# Minibinder variants against an archease domain-containing protein from Atribacterota

Target sequence: MKSYEVLSHTADIGIVAWGKSLEEVFAHSAQGLFYLIAENPCYNLTFETTVAVDGNDYEDLLVTWLNELLYLFDVEQVFLCEFEIKEIGQYFIKARVRGELFNSTKYPLKHSVKACTYYEARVEEQKPDLWRAQFYLDI

Starting binder: MSRLGILEEMQGLVAEANERLRAIHSVLLENRSGFDREEKFRIYRAIRDVEGSLRELREILEALKEQ

Predicted starting complex, target first:
Amino acid sequence: MKSYEVLSHTADIGIVAWGKSLEEVFAHSAQGLFYLIAENPCYNLTFETTVAVDGNDYEDLLVTWLNELLYLFDVEQVFLCEFEIKEIGQYFIKARVRGELFNSTKYPLKHSVKACTYYEARVEEQKPDLWRAQFYLDI
Amino acid sequence: MSRLGILEEMQGLVAEANERLRAIHSVLLENRSGFDREEKFRIYRAIRDVEGSLRELREILEALKEQ
Repeated sequence: MKSYEVLSHTADIGIVAWGKSLEEVFAHSAQGLFYLIAENPCYNLTFETTVAVDGNDYEDLLVTWLNELLYLFDVEQVFLCEFEIKEIGQYFIKARVRGELFNSTKYPLKHSVKACTYYEARVEEQKPDLWRAQFYLDI
Repeated sequence: MSRLGILEEMQGLVAEANERLRAIHSVLLENRSGFDREEKFRIYRAIRDVEGSLRELREILEALKEQ
């Protein structure tokens, strides 16, 4: 009889996002991320900043983009609502993001997202004008 | 020093720590090409962990001031 056993634990949540362009799929990925964080109606978008990051490929770019948004959520304590992609290419993104101060008493957290990870991350054009992004979040 | 004065001093030190953490994040962003993706991820995650602990401490200090 074993003295102990390590139980498997799945604390990850995966998201798939689609878009007609690379810009749109990155914006929809960000929207999906914040949907998991809380149900915030986004009535007063008083916060705005520019985000610029790069990566070594589109998967690295996606993970870096989403982790930068999580950093903003923590540091500025803002729920991000709008993601306007200004520039995106190989392998960089520049976006204007808008949101409002996050009040967890008024809008409770759905998930405490620790990070976007590289596990099974994928960015691909499935066919002309159809982009798909897949990523997993450590909860 | 009074209890309130002590708590306010600790809040000031927490604010200074937050500024330093933001500086670390800025150095990473300005020098991304110097790191591979695994290194960037580890630094990003560590920064978020530290920010979370500082936020928790800030909340504790504020609650203690209201007692």

Every structure and every effect on binding described here is a computed prediction, not a measurement.

## Helix 2 and the target's acidic residues

Round 1 puts R48L into the binder's second helix, and the variant ranks lower than the starting design. R48 lies against target L70, forms a salt bridge with D74 and hydrogen-bonds to the backbone of V113 and K114. The variant cannot be placed reliably on the target, so what the leucine does in this design is unclear.

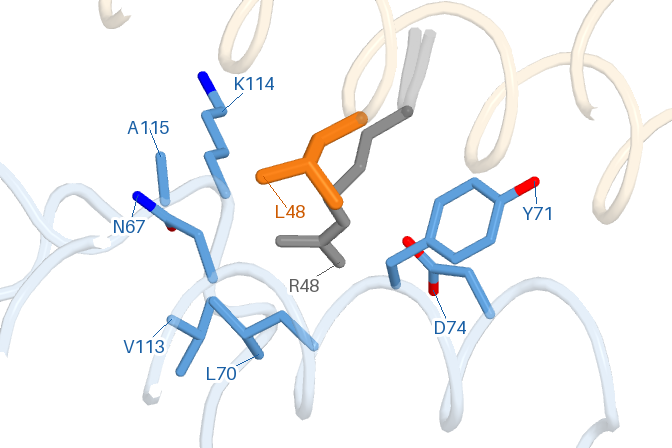
R48L, with the old side chain in gray, the new one in orange and target residues, including L70, D74 and K114, in blue. Each close-up shows one of several predicted models, with close polar atoms joined by dashes; the text follows the consensus of the predictions, so the two can differ.

Round 2 combines K40Y and R58E, giving a poorer predicted binder. Both substitutions remove a positive charge from helix 2, where K40 pairs with target D60 and R58 grazes target Q77. The variant's binding position is uncertain, and neither change can be singled out.

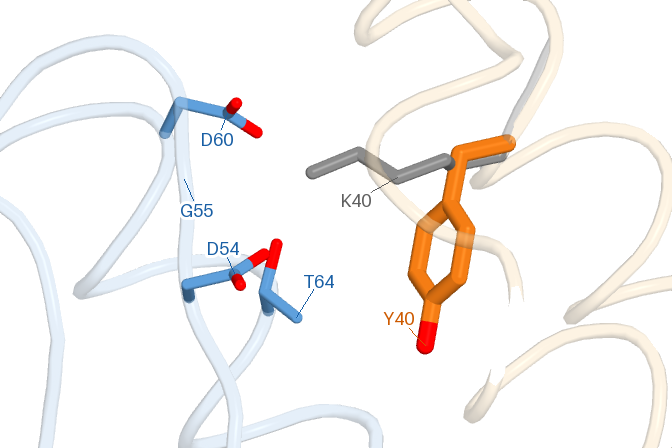
K40Y near target D54, D60 and T64, with the variant laid onto the earlier design's pose.

In round 3, L29M and E51A together are expected to enhance affinity, and both are carried forward. On helix 1, L29 rests against target E68, whereas methionine only brushes A52, V53 and E68. On helix 2, E51 holds a negative charge close to target D74, and alanine keeps contact with D74 without that charge. Relief of repulsion is a plausible reason for the gain, though the substitutions are not tested separately. Among other shifts, binder N18 gains a hydrogen bond to the backbone of target V75, and binder K40 loses its salt bridge.

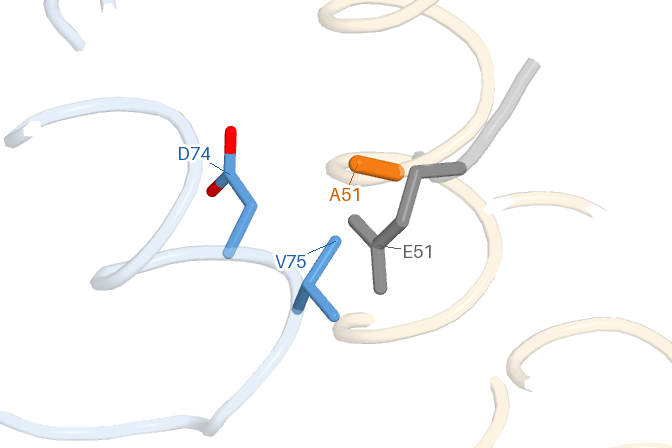
E51A beside target D74 and V75.

## Along the interface from target D54 to S104

Round 4 tries R32N on helix 1, which is predicted to be harmful. The salt bridge to target D54 becomes a hydrogen bond, suggesting that a short, neutral amide is a poor replacement for a positive charge here.

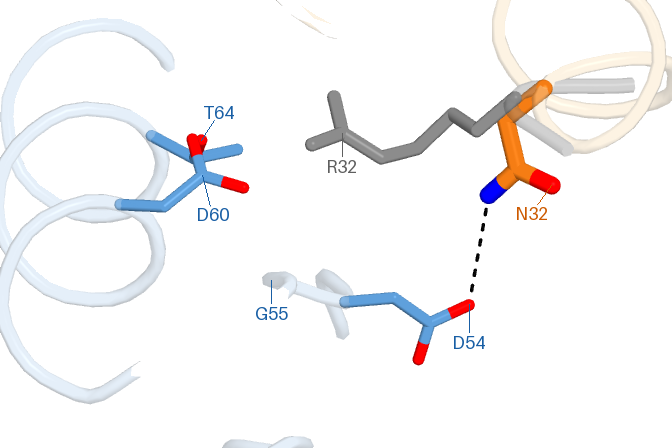
R32N with target D54, G55, D60 and T64.

Y44V, in round 5, ranks about level with the best design so far and is not kept. The helix 2 tyrosine lies against target N67 and E68 and hydrogen-bonds to E68, while valine scarcely reaches N67. The tyrosine's contacts thus seem to bring little net benefit.

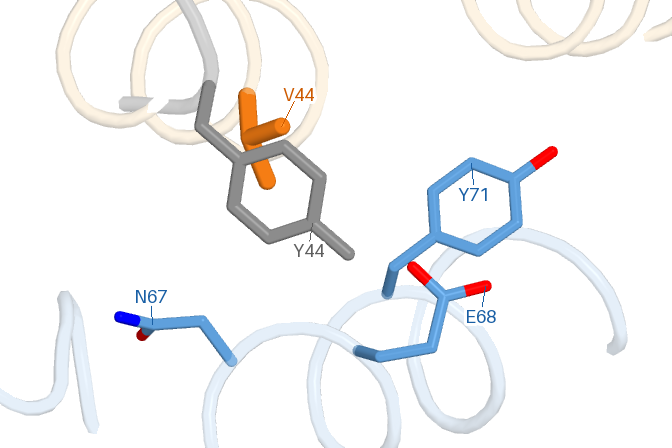
Y44V facing target N67, E68 and Y71.

Round 6 makes E59L, toward the end of helix 2, and is expected to reduce affinity. Either side chain makes only glancing contact with target S104. Elsewhere, binder K40 regains its salt bridge and binder R55 loses its packing against target D74, but the contacts offer no clear explanation.

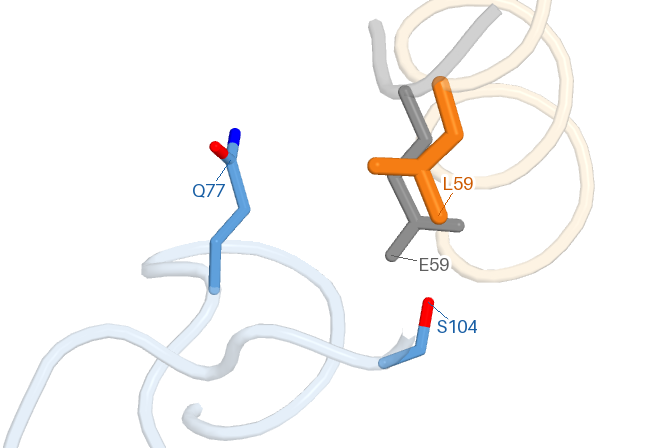
E59L near target Q77 and S104.

Round 7 reverses two charges with R55E and R58E, and the variant ranks far lower. Binder R55 lies against target F73 and forms a salt bridge with D74, whereas E55 brings a negative charge next to that aspartate. Binder R58, which hydrogen-bonds to target Q77 in the best design so far, gives way to a glutamate with no lasting contact. Repulsion from D74 probably contributes, although the share of each substitution is unknown.

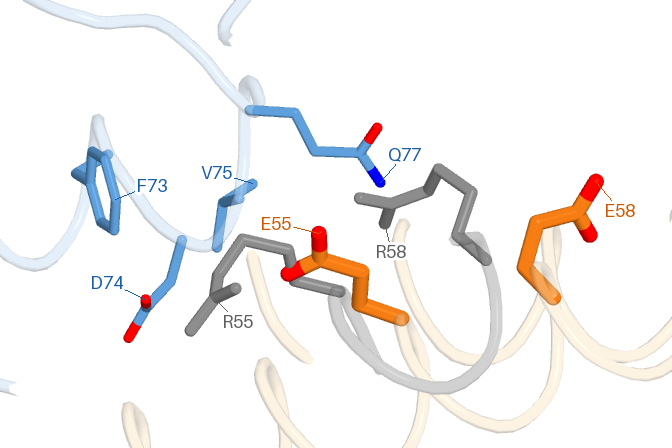
R55E and R58E with target F73, D74, V75 and Q77.

## Around target E68, Y71 and Y118

The pairing of H25R with R37L in round 8 yields a much poorer predicted binder. H25, on helix 1, hydrogen-bonds to target E68 and sits against Y71. R37, on helix 2, leans on target D60 and Y118. No dependable arrangement of the complex emerges for the variant, so its new contacts cannot be read.

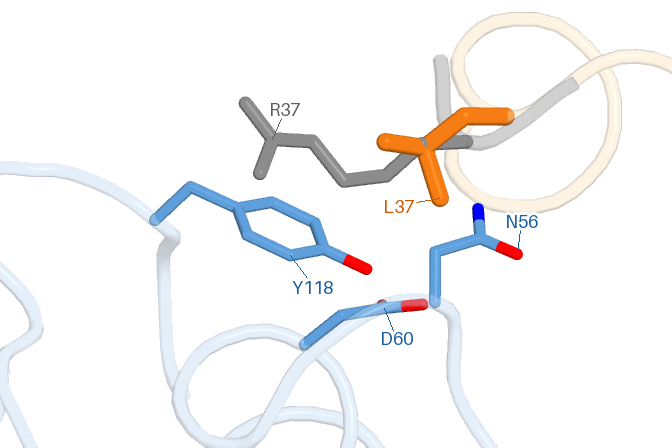
R37L near target N56, D60 and Y118.

Round 9 takes H25R alone, and it too ranks far lower, so this substitution could account for the previous result without R37L. Arginine keeps contact with target Y71 and forms a salt bridge with E68, while binder R37 gains one with target D57. These favorable-looking contacts do not explain the drop. The site may suit a compact polar ring better than a long charged chain.

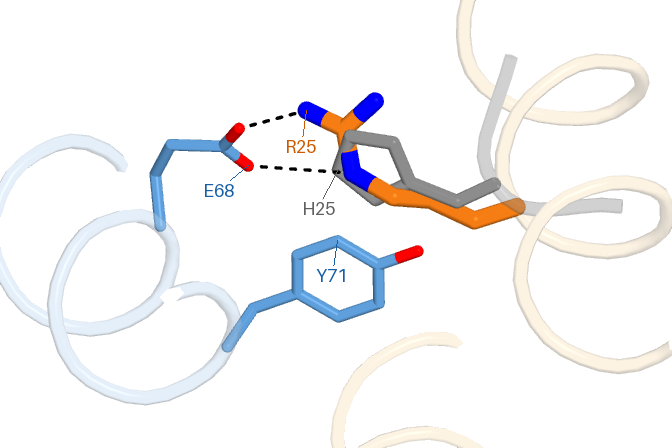
H25R against target E68 and Y71.

In round 10, A51I is predicted to be harmful. Alanine touches only target D74, and the branched isoleucine reaches Y71 and V75 as well. Some contacts appear elsewhere, but hydrogen bonds from binder N18 to target V75 and from binder Y44 to target E68 disappear, and binder R48 comes away from Y71. Extra bulk at position 51 may unsettle its neighbors, which would also fit the earlier gain when glutamate is removed.

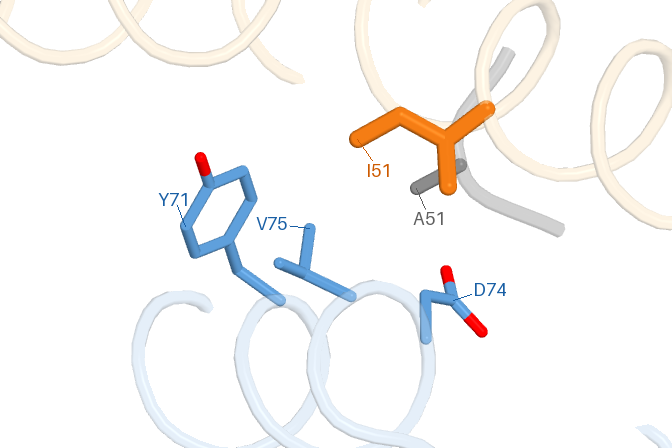
A51I with target Y71, D74 and V75.

## The edge by target Q77 and S104

Round 11 introduces R58N, which is predicted to be harmless but is not adopted. Arginine's hydrogen bond and packing with target Q77 dwindle to a faint touch. That contact looks dispensable, which points toward R55E as the larger problem in round 7, although a negative charge at position 58 is not tested alone.

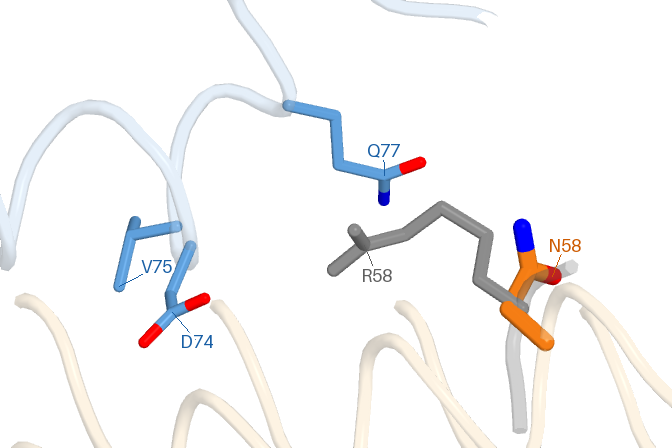
R58N near target D74, V75 and Q77.

With E59Y, round 12 ranks below the best design so far. Tyrosine settles against target S104, which glutamate only skims, so lost contact does not explain the result. Since leucine also ranks lower, the glutamate's charge or polarity may be useful at this edge.

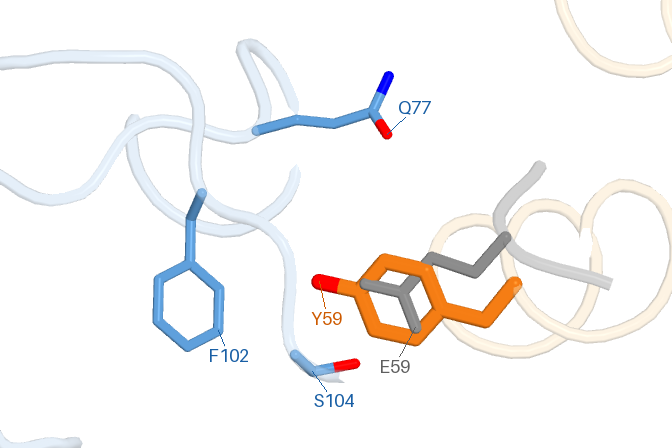
E59Y with target Q77, F102 and S104.

## The target helix from N67 to E76

Round 13 applies R48L to the design carrying L29M and E51A, and it is expected to enhance affinity greatly. The substitution is kept. Arginine's salt bridge to target D74 and hydrogen bond to the K114 backbone are gone, and leucine nestles among target N67, L70, Y71 and A115. A hydrophobic side chain plausibly suits this largely nonpolar patch because it can be buried without the cost of stripping water from a charge.

The same substitution ranks lower in round 1, so its effect depends on the rest of the binder. One interpretation is that R48 offsets the repulsion between binder E51 and target D74, and becomes replaceable once E51 is gone.

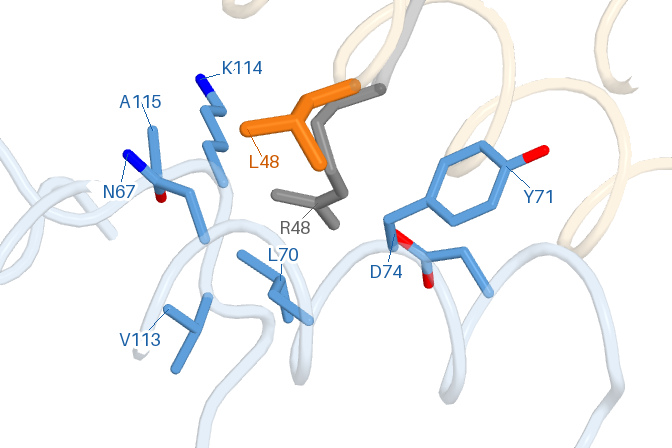
R48L among target N67, L70, Y71, D74 and A115.

L21V in round 14 leaves predicted affinity about the same, and leucine stays. Both side chains on helix 1 lie just within reach of target Y71 and V75, so shortening this one probably gives up little.

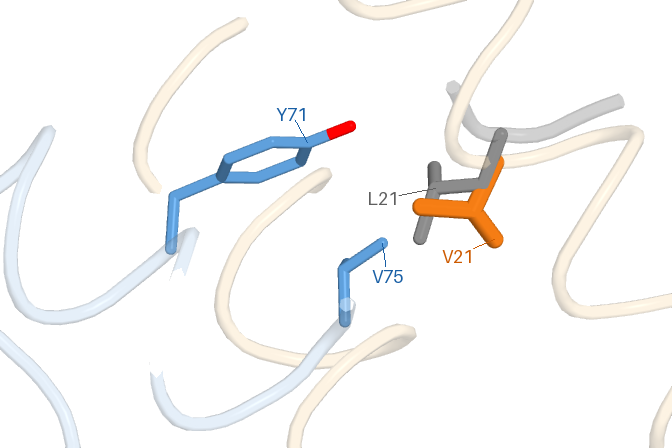
L21V beside target Y71 and V75.

Round 15 joins R22V to Y44H, and the result is a poorer predicted binder. On helix 1, valine retains R22's contact with target V75 but loses the salt bridge to E76. On helix 2, histidine retains Y44's contact with target N67 but loses those with E68. This round alone cannot tell which change matters.

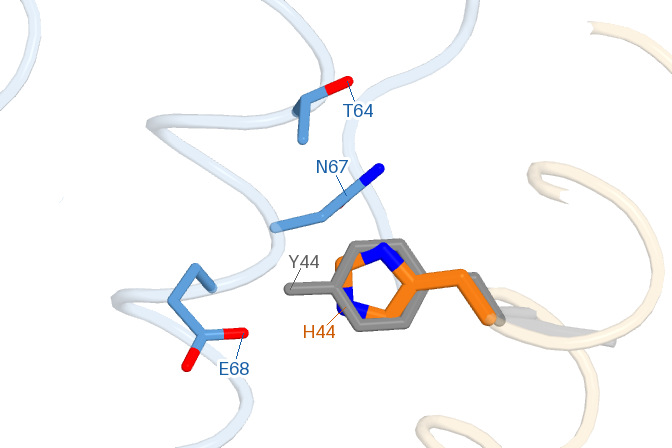
Y44H with target T64, N67 and E68.

In round 16, Y44M is predicted to be helpful and joins the best design so far. Methionine gives up the hydrogen bonds to target E68, stays against N67 and adds contact with Y71. A flexible nonpolar chain may fit well beside binder L48, which touches both N67 and Y71. Reach may matter too, since the shorter valine, tried while R48 is still present, misses Y71 and brings no gain.

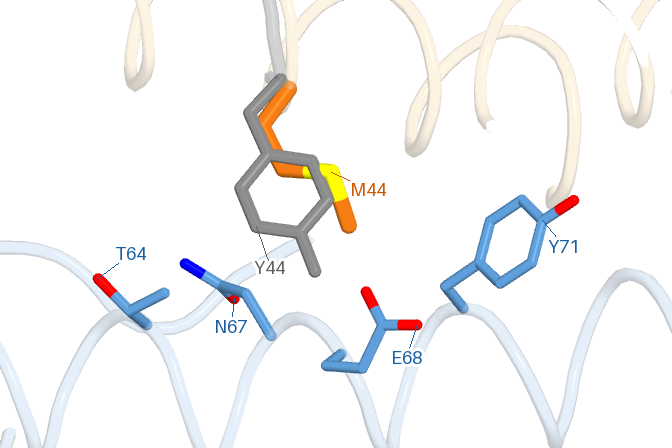
Y44M facing target T64, N67, E68 and Y71.

Round 17 tests H25F, which is expected to reduce affinity. Phenylalanine lies against target E68 and Y71 but cannot make histidine's hydrogen bond to E68. Together with H25R, this suggests that the site favors a ring and a hydrogen-bonding group in one compact side chain.

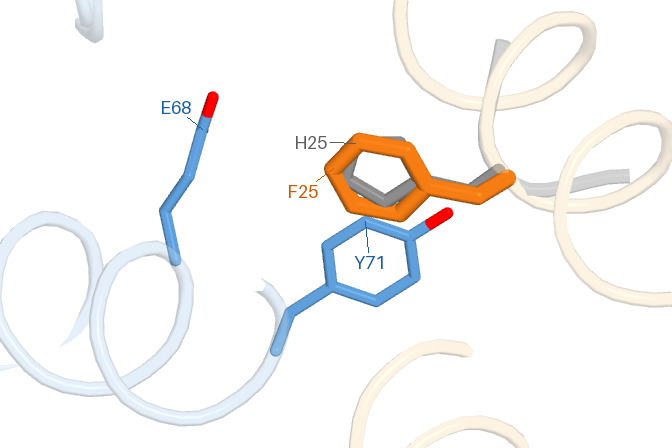
H25F against target E68 and Y71.

R22V on its own, in round 18, makes little difference to the ranking and is not retained. The salt bridge to target E76 is lost, but valine still meets target V75, and binder N18 now rests against V75 too. Y44H is therefore the likelier cause of the drop in round 15, with the caveat that position 44 now holds methionine.

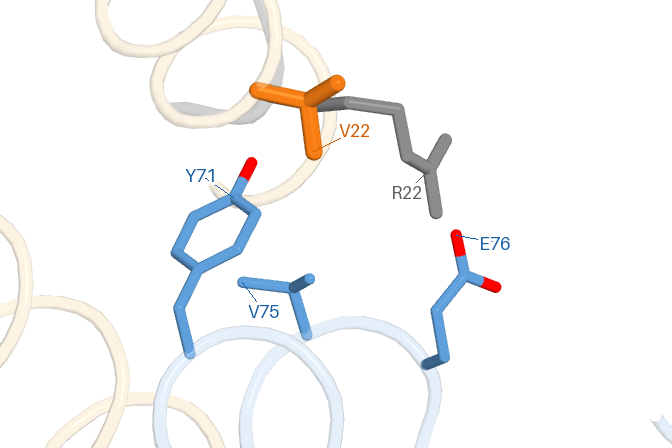
R22V with target Y71, V75 and E76.

## The loop at target S112

Round 19 makes E56G on helix 2, with no real change in predicted affinity, and glutamate stays. E56 hardly reaches target S112, and glycine has no persistent contact, consistent with a position that contributes little to the interface.

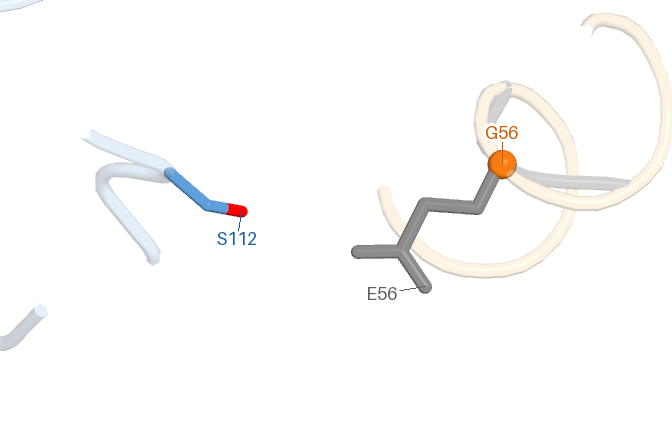
E56G near target S112.

## The whole interface

The best design overall comes from round 16. It carries L29M, Y44M, R48L and E51A, ranks far higher than the start and has a confidently predicted interface.

Final binder: MSRLGILEEMQGLVAEANERLRAIHSVLMENRSGFDREEKFRIMRAILDVAGSLRELREILEALKEQ

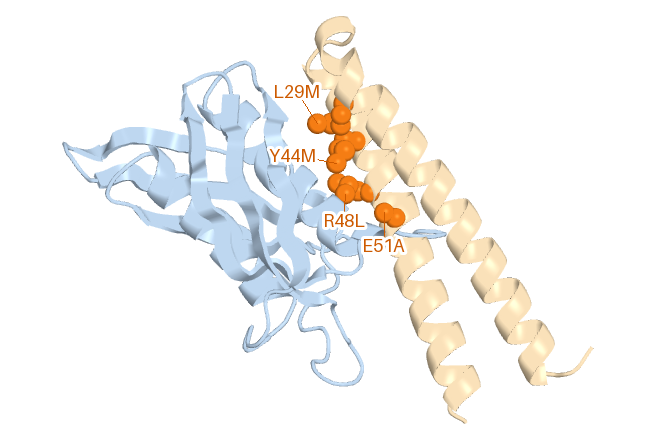
The final complex, with the target in pale blue, the binder in pale orange and the side chains that differ from the start as orange spheres.

The predictions favor a nonpolar center on binder helix 2. L48 covers the patch formed by target N67, L70, Y71 and A115, while M44 and the unvaried I47 also meet Y71. Position 51 is best small and uncharged next to target D74, and leucine at 48 is favored only after E51A and L29M are in place. On helix 1, position 25 favors histidine, which both hydrogen-bonds to target E68 and touches Y71.

Around that center, the predictions favor positive charges facing the target's acids, with binder R32 at D54 and probably R55 at D74. Binder R45 pairs with target D138, and binder R37 and F41 lie against target Y118, though none of these three is varied alone. Glutamate is preferred at binder position 59, where it hydrogen-bonds to target S104 in the final model. Positions 21, 22, 56 and 58 each tolerate the single substitution tried.

The predictions argue against acidic side chains near target D74, bulk at position 51, arginine or phenylalanine at 25, loss of the charge at 32, and leucine or tyrosine at 59.